Changes to a nanobody designed against a hemerythrin-like protein

The target was a hemerythrin-like domain-containing protein from Rhodospirillales.

Target sequence: MTHLSRHSYSSSYSSAGRRVADWSPSEHSVGLDPLDHDHNLIFIALGTLENELKFLRRGPTLHKTVKFLSHLTERHFAREEHLMERLSYPKAREHREQHGLLTAWMEAVLPSLGEMRRPSYDDAVVAYLADWWSLHNERHDKHYGQFALERPHETGNILKLMEYSSAA

Starting nanobody, numbered sequentially along the chain like the target: QVQLVESGGALVQPGGSLRLSCAASGFTSPIHYVRWYRQAPGKEREWVAGMIVREGYTSYEDSVKGRFTISRDDARNTVYLQMNSLKPEDTAVYYCNVLSPGEYWGQGTQVTVSS

In silico complex, binder last:
């Protein structure tokens, strides 16, 4: 176990095996600018976390990145759930359940990230988050995006409120 | 007490197929993420495939994509790695890894691809 943990730390972050993609409009857009912005920030925070673990940056810097990612995620989930509720999106409840599961997992896992000198664990956490966001974006967020775009007047009003709230 | 037991490793010829199993028991928290790793003699361990358990979402390292398939049997609480079109460079000890807030490893199973 210990032997394997040490090796996975280096291999998981090789430049050829980078896990976290850059956000791009062609691959990741859900068609709704405020939510696309949220997703972009989350991908940036994940990439930052990946790099910090790769360069063995621990303590205050890593902690700040973890808190920032958690904050971005919570805020983003609240904004998505508000949109879905306001539009009466048919799968809103299922979507909220997925958000709750990730939030609970993050609360259990992220506080100890980097503290135990377990590079295999750190790699597992980053890999899970990268896969989770890719799955969630592709199979779920794009679906509510399409639903919202079929209702442009209602959606426009909701997005205006999101922009106003973000300015606060 | 958490246990992960891999099985199914064997000697096979190039082009052959093999199915590895990872049987999980004793978990009191939800299993979120399962991964397969492999380590060839004299090399660093490398990631092979991953699965988000609840959603069945799978991802693969480029060199195995299209040849390997990770899957799950809920009734048996077992995760599989189906390996097709095996090549000599797939020779390694294969390890199952589970993330459920904690991280757990199996003991490994040897796969050898040789004529």
């Amino acid at each position: 176990m210990t032997h394997l943990s040490r090796h996975s730390y280096s291999s998981s972050y090789s430049s050829a095996g980078r896990r976290v993609a850059d956000w791009s409009p062609s691959e990741h857009s859900v068609g709704l600018d405020p939510l696309d912005h949220d997703h972009n920030l989350i991908f940036i925070a994940l990439g930052t976390l990946e790099n910090e673990l790769k360069f063995l940056r621990r303590g205050p810097t890593l902690h700040k990145t973890v808190k920032f990612l958690s904050h971005l995620t919570e805020r983003h989930f609240a904004r998505e759930e508000h949109l879905m509720e306001r539009l009466s999106y048919p799968k809103a409840r299922e979507h909220r359940e997925q958000h709750g599961l990730l939030t609970a997992w993050m609360e259990a896992v992220l506080p100890s990230l980097g503290e135990m000198r377990r590079p295999s664990y750190d790699d597992a956490v980053v890999a899970y988050l990268a896969d989770w966001w890719s799955l969630h974006n592709e199979r779920h967020d794009k679906h509510y995006g399409q639903f919202a775009l079929e209702r442009p007047h209602e959606t426009g009003n909701i997005l205006k409120l999101m922009e106003y709230s973000s300015a606060a | 007490q958490v246990q992960l037991v891999e099985s199914g490793g064997a000697l096979v010829q190039p082009g052959g197929s093999l199915r590895l199993s990872c049987a999980a028991s004793g978990f009191t928290s939800p299993i979120h993420y399962v991964r397969w790793y492999r380590q060839a003699p004299g090399k660093e361990r490398e990631w092979v495939a991953g699965m988000i358990v609840r959603e069945g979402y799978t991802s693969y390292e480029d060199s195995v994509k299209g040849r390997f398939t990770i899957s799950r049997d809920d009734a048996r609480n077992t995760v599989y790695l189906q390996m097709n079109s095996l090549k000599p460079e797939d020779t390694a000890v294969y390890y199952c890894n589970v993330l459920s807030p904690g991280e757990y490893w199996g003991q490994g199973t040897q796969v050898t691809v040789s004529s």

None of these binders was made or assayed, and all structures and effects on binding are predictions.

The first candidate carried P101→Y in the binder's CDR3. The proline lay against target A108, and its backbone hydrogen-bonded to target Y121. Predicted affinity was much lower than for the starting design, which remained the incumbent. No reliable binding mode emerged, possibly because the loop depended on proline's compact, rigid ring.

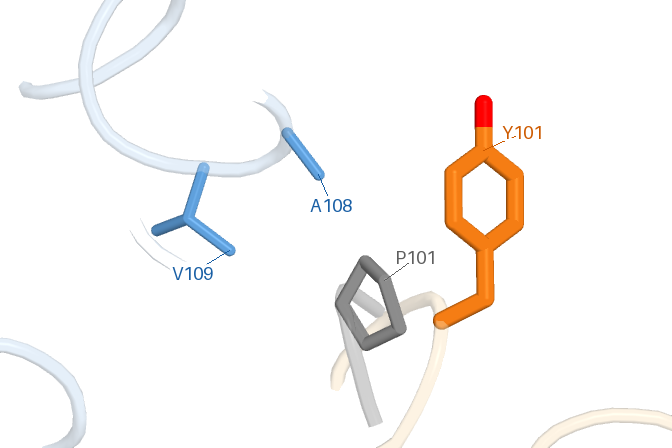
P101→Y overlaid on the earlier pose near target A108 and V109, with the old side chain in gray, the new one in orange and target residues in blue. Only one of the repeated predictions is pictured each time, with dashes for its possible hydrogen bonds; some don't hold up in repeat predictions, and the text doesn't count them.

H32→F, in CDR1, replaced a histidine that rested against target W105 and Y128. Predicted affinity was about the same, and the change was not kept. The phenylalanine touched only target W105, and the binder shifted, gaining hydrogen bonds through CDR2 while losing some packing. These effects may have cancelled out.

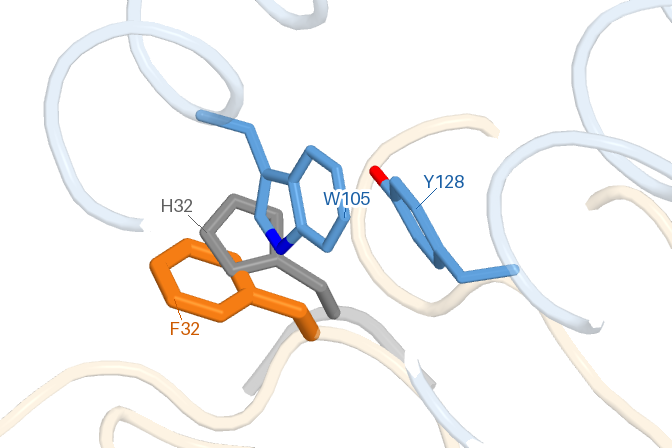
H32→F with target W105 and Y128.

In CDR2, S59→E replaced a serine that hydrogen-bonded to target D131. This was predicted to diminish binding sharply, and the candidate was discarded. The complex could not be modelled with confidence. Glutamate probably removed a hydrogen-bond donor while bringing a negative charge close to the aspartate.

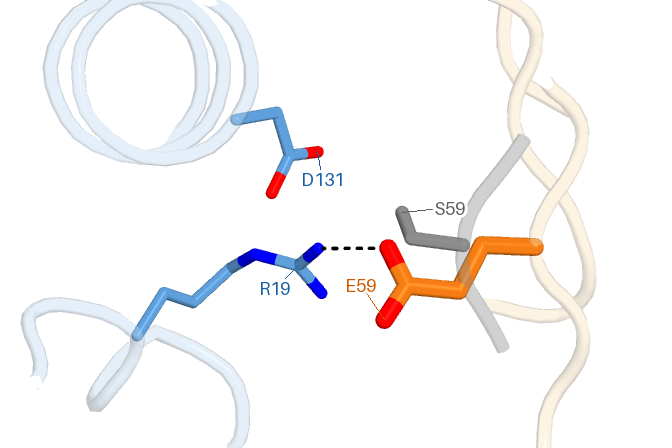
S59→E with target R19 and D131.

Y33→F removed the hydroxyl from a CDR1 tyrosine that contacted target A127, Y128 and D131 and hydrogen-bonded to D131. Predicted affinity fell far below the incumbent's, and tyrosine stayed. The binder's placement became uncertain. Since the ring was preserved, the hydroxyl and its bond to D131 were the likely requirement.

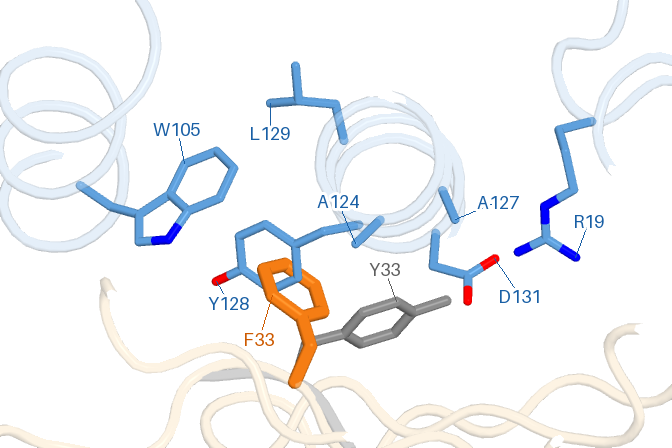
Y33→F overlaid on the earlier pose, with target residues including A127, Y128 and D131.

P101→G took out the CDR3 proline that met target A108 and Y121. The change was predicted to diminish binding and was rejected. The binder adopted a different pose, in which the glycine only grazed target S120. With both a larger and a smaller residue faring worse, proline's restraint on the backbone plausibly helped shape the loop.

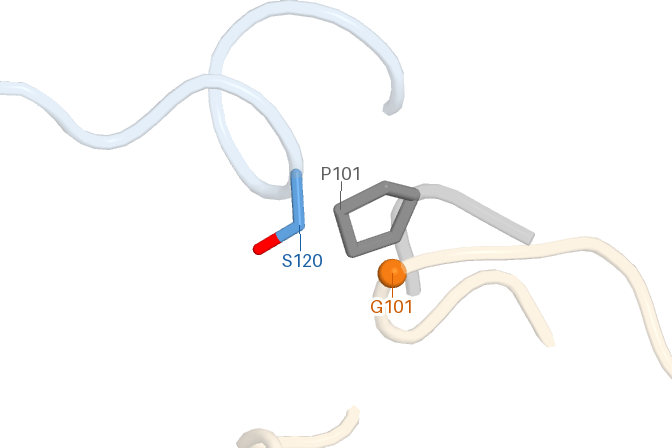
P101→G near target S120, with the old binder overlaid on the new pose.

At the neighboring position, G102→N added a side chain to a glycine that had only marginal contact with target Y121. Predicted affinity was higher, and this candidate became the incumbent. The asparagine made no lasting contact with the target, but the pose shifted. Binder H32 gained a hydrogen bond to target Y128, and binder Y33 gained one to the backbone of target A127. Binder R54 and P101 lost their packing against target L101 and A108, respectively. The benefit was probably indirect, arising from how the loop seated the binder.

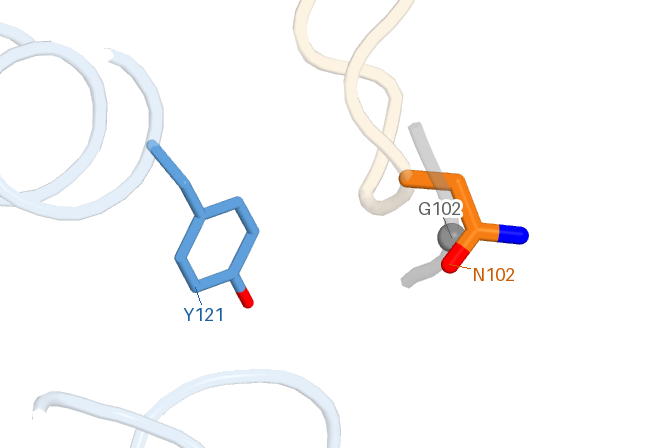
G102→N with target Y121.

I52→L altered the branching of a CDR2 side chain that sat against target Y128, D131 and W132. The candidate had much lower predicted affinity than the new incumbent and was dropped. Leucine kept those contacts and also reached target L135, and binder R54 returned to target L101. However, the new hydrogen bonds from H32 and Y33 disappeared, as did packing between binder W105 and target S120. Leucine's shape may have pushed the binder slightly out of register.

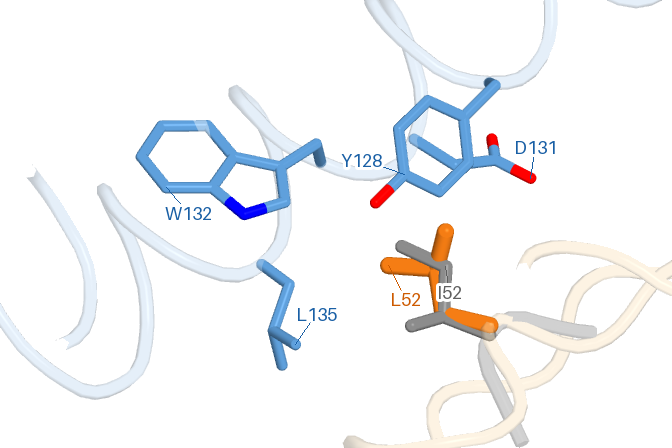
I52→L with target Y128, D131, W132 and L135.

Y57→E placed an acid in CDR2, where the tyrosine lay along target D131, S134 and L135. A large drop in affinity was predicted, so the incumbent stood. No dependable pose was found. The change gave up a broad aromatic surface and may also have introduced repulsion from D131.

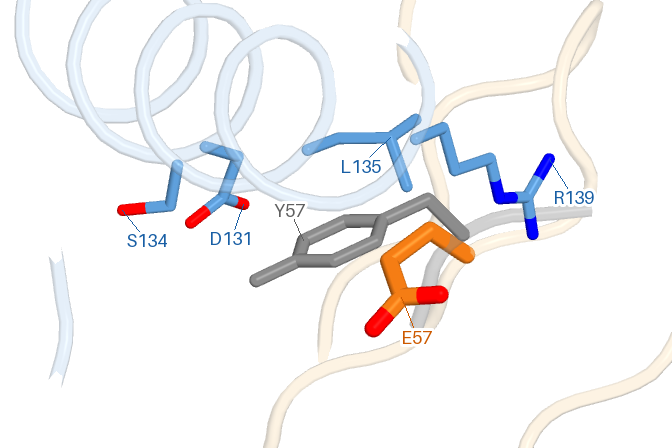
Y57→E with target D131, S134, L135 and R139.

Y57→R put a positive charge against the same stretch of target helix. It too was predicted to diminish binding severely and was set aside. The binding mode was again unresolved. Because both charges fared badly, loss of the ring's packing was a likelier explanation than repulsion from D131 alone.

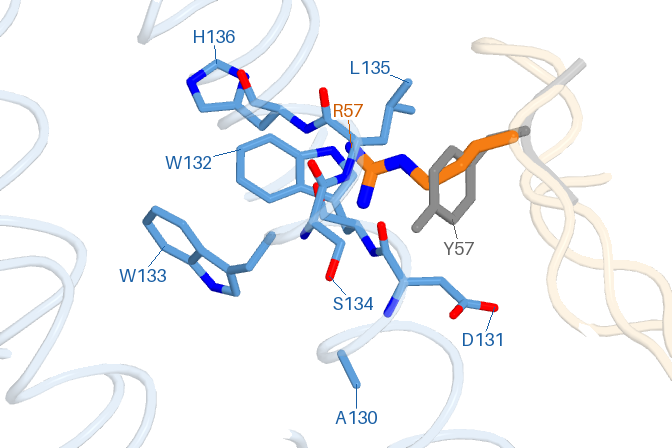
Y57→R overlaid on the earlier pose, with target residues including D131, S134 and L135.

R35→G removed a binder arginine that contacted target D123 and A124 and formed a salt bridge with D123. Predicted affinity was far lower, and the change was not adopted. The binder took up a different pose, with the glycine making no persistent contact. Removing the whole side chain may have left a gap and deprived this part of the interface of a polar partner.

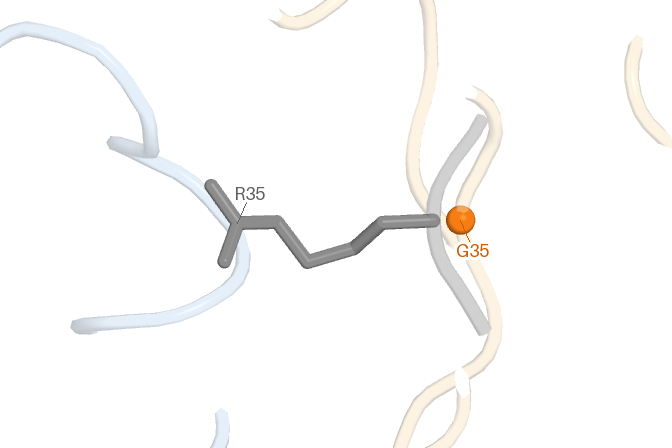
R35→G, with the old binder overlaid on the new pose and no target residue close enough to be drawn.

In CDR3, E103→L replaced a glutamate that touched target S120 and Y121, hydrogen-bonding to the serine and to the tyrosine's backbone. Predicted affinity was essentially unchanged, and glutamate was retained. Leucine nestled against target S120, Y121 and A124, so nonpolar contact apparently made up for the lost hydrogen bonds.

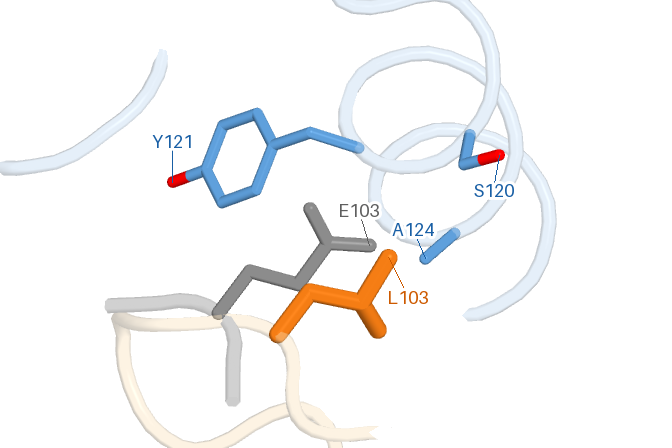
E103→L with target S120, Y121 and A124.

R35→L substituted a nonpolar side chain for the arginine beside target D123 and A124. This was predicted to diminish binding greatly, and the incumbent was unchanged. The model gave no trustworthy placement. Together with the glycine result, this suggested that the site needed hydrogen-bonding capacity as well as bulk.

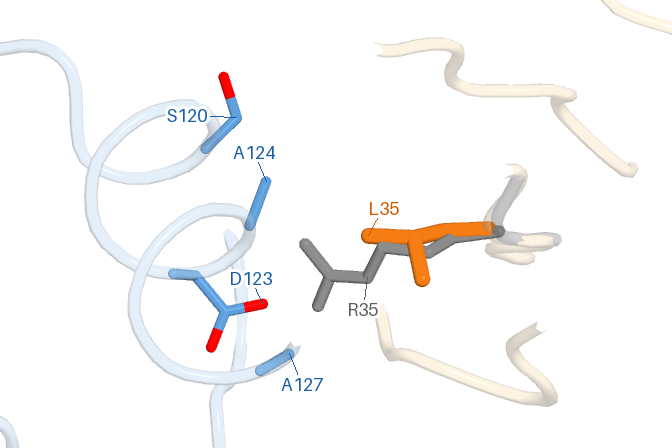
R35→L overlaid on the earlier pose, with target S120, D123, A124 and A127.

G50→S added a hydroxyl-bearing side chain in CDR2, where the glycine had no consistent contact with the target. The change was predicted to boost binding and joined N102 in the incumbent. The serine made only light contact with target D131. It may have filled a small polar space or steadied the strand, but the contacts alone did not explain the gain.

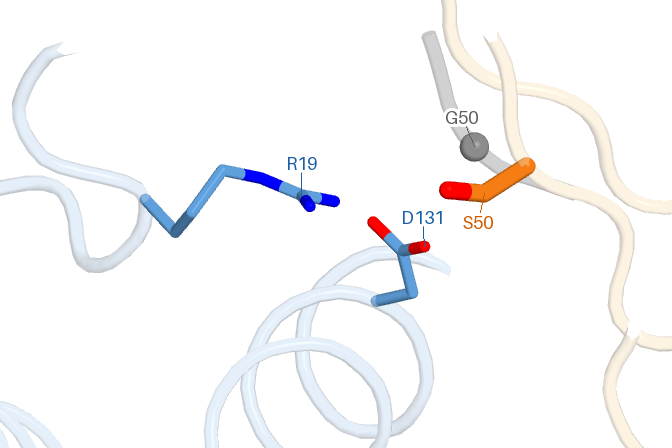
G50→S with target R19 and D131.

I52→L was then applied to the S50 background, where the isoleucine still touched target Y128, D131 and W132. Predicted affinity was lower, though by less than before, and isoleucine stayed. Leucine exchanged target W132 for L135, while binder H32 and R54 picked up packing with target W105 and L101, respectively. The hydrogen bond from binder H32 to target Y128 was lost on both backgrounds, suggesting that isoleucine's shape helped keep CDR1 aligned.

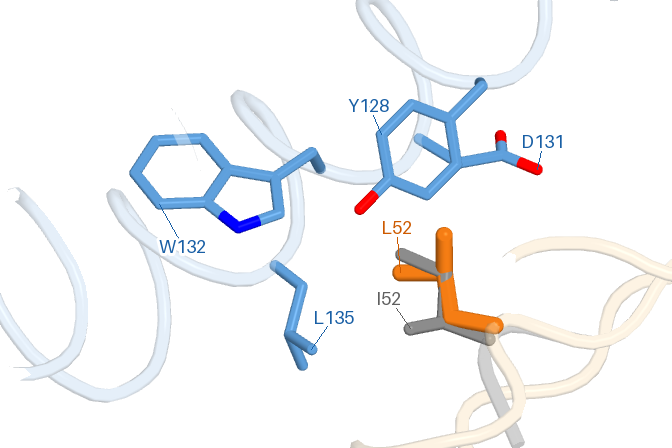
I52→L on the S50 background, with target Y128, D131, W132 and L135.

L99→K introduced a charge in CDR3, where the leucine was surrounded by target W105, Y121, A124 and V125. Predicted affinity dropped steeply, and the candidate was rejected. No credible complex was obtained. Burying a lysine in this hydrophobic patch would probably have cost it its contact with water without offering a compensating partner.

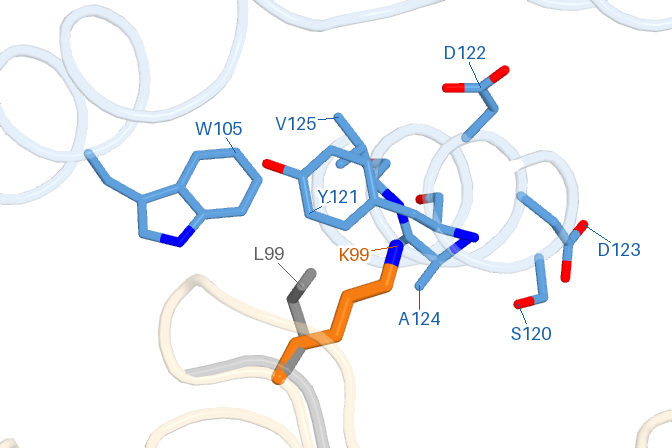
L99→K overlaid on the earlier pose, with target residues including W105, Y121, A124 and V125.

R35→Q put a neutral, polar side chain in place of the arginine, which in this incumbent touched target A124, formed a salt bridge with target D123 and lay close to the like charge of target R19. The change was predicted to boost binding and was kept. The glutamine hydrogen-bonded to R19, as did binder Y33 and S50, and S50 also bonded to target D131. The salt bridge was lost, along with a hydrogen bond from binder Y37 to D123. Glutamine probably relieved the repulsion while supplying a polar group that glycine and leucine lacked, although those two were tried before S50 was present.

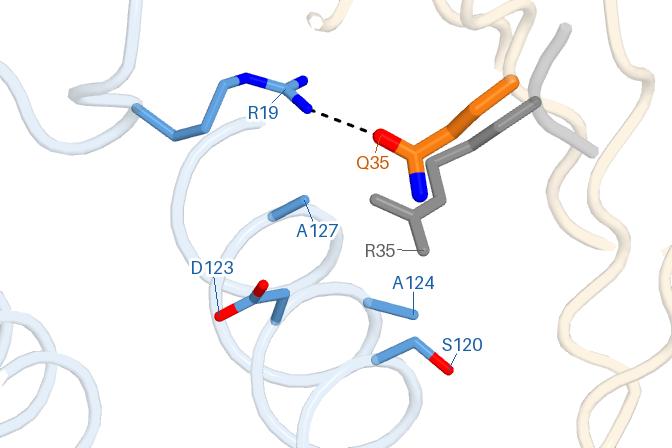
R35→Q with target R19, S120, D123, A124 and A127.

The best design overall combined G102→N, G50→S and R35→Q. Its predicted affinity was much higher than that of the starting nanobody, and its interface was modelled with confidence.

Final sequence: QVQLVESGGALVQPGGSLRLSCAASGFTSPIHYVQWYRQAPGKEREWVASMIVREGYTSYEDSVKGRFTISRDDARNTVYLQMNSLKPEDTAVYYCNVLSPNEYWGQGTQVTVSS

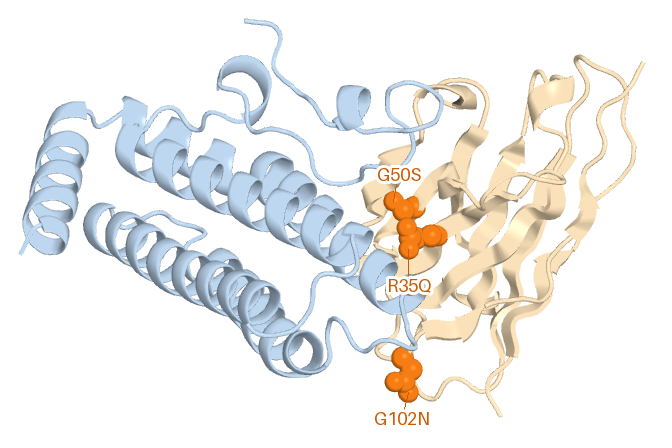
The whole final complex, with the target in pale blue, the binder in pale orange and side chains that differ from the start as orange spheres.

Overall, the predictions favored neutral hydrogen-bonding side chains around target D131 and R19. Binder Y33, S50 and S59 bonded to D131, while Y33, Q35 and S50 bonded to R19. Removing the hydroxyl at 33 or placing an acid at 59 was strongly disfavored. At 35, glutamine was preferred to arginine in the presence of S50, whereas glycine and leucine were poor substitutes.

Around this polar center, the predictions favored leucine at binder position 99 against target W105, Y121, A124 and V125, isoleucine rather than leucine at 52 against target Y128 and W132, and tyrosine at 57 along target S134 and L135. The charged residues tried at 57 and 99 were predicted to diminish binding greatly. In CDR3, proline at 101 and asparagine at 102 were preferred, probably for their effects on loop shape. Binder positions 32 and 103 were more tolerant, accepting phenylalanine and leucine, respectively, with little change in predicted affinity.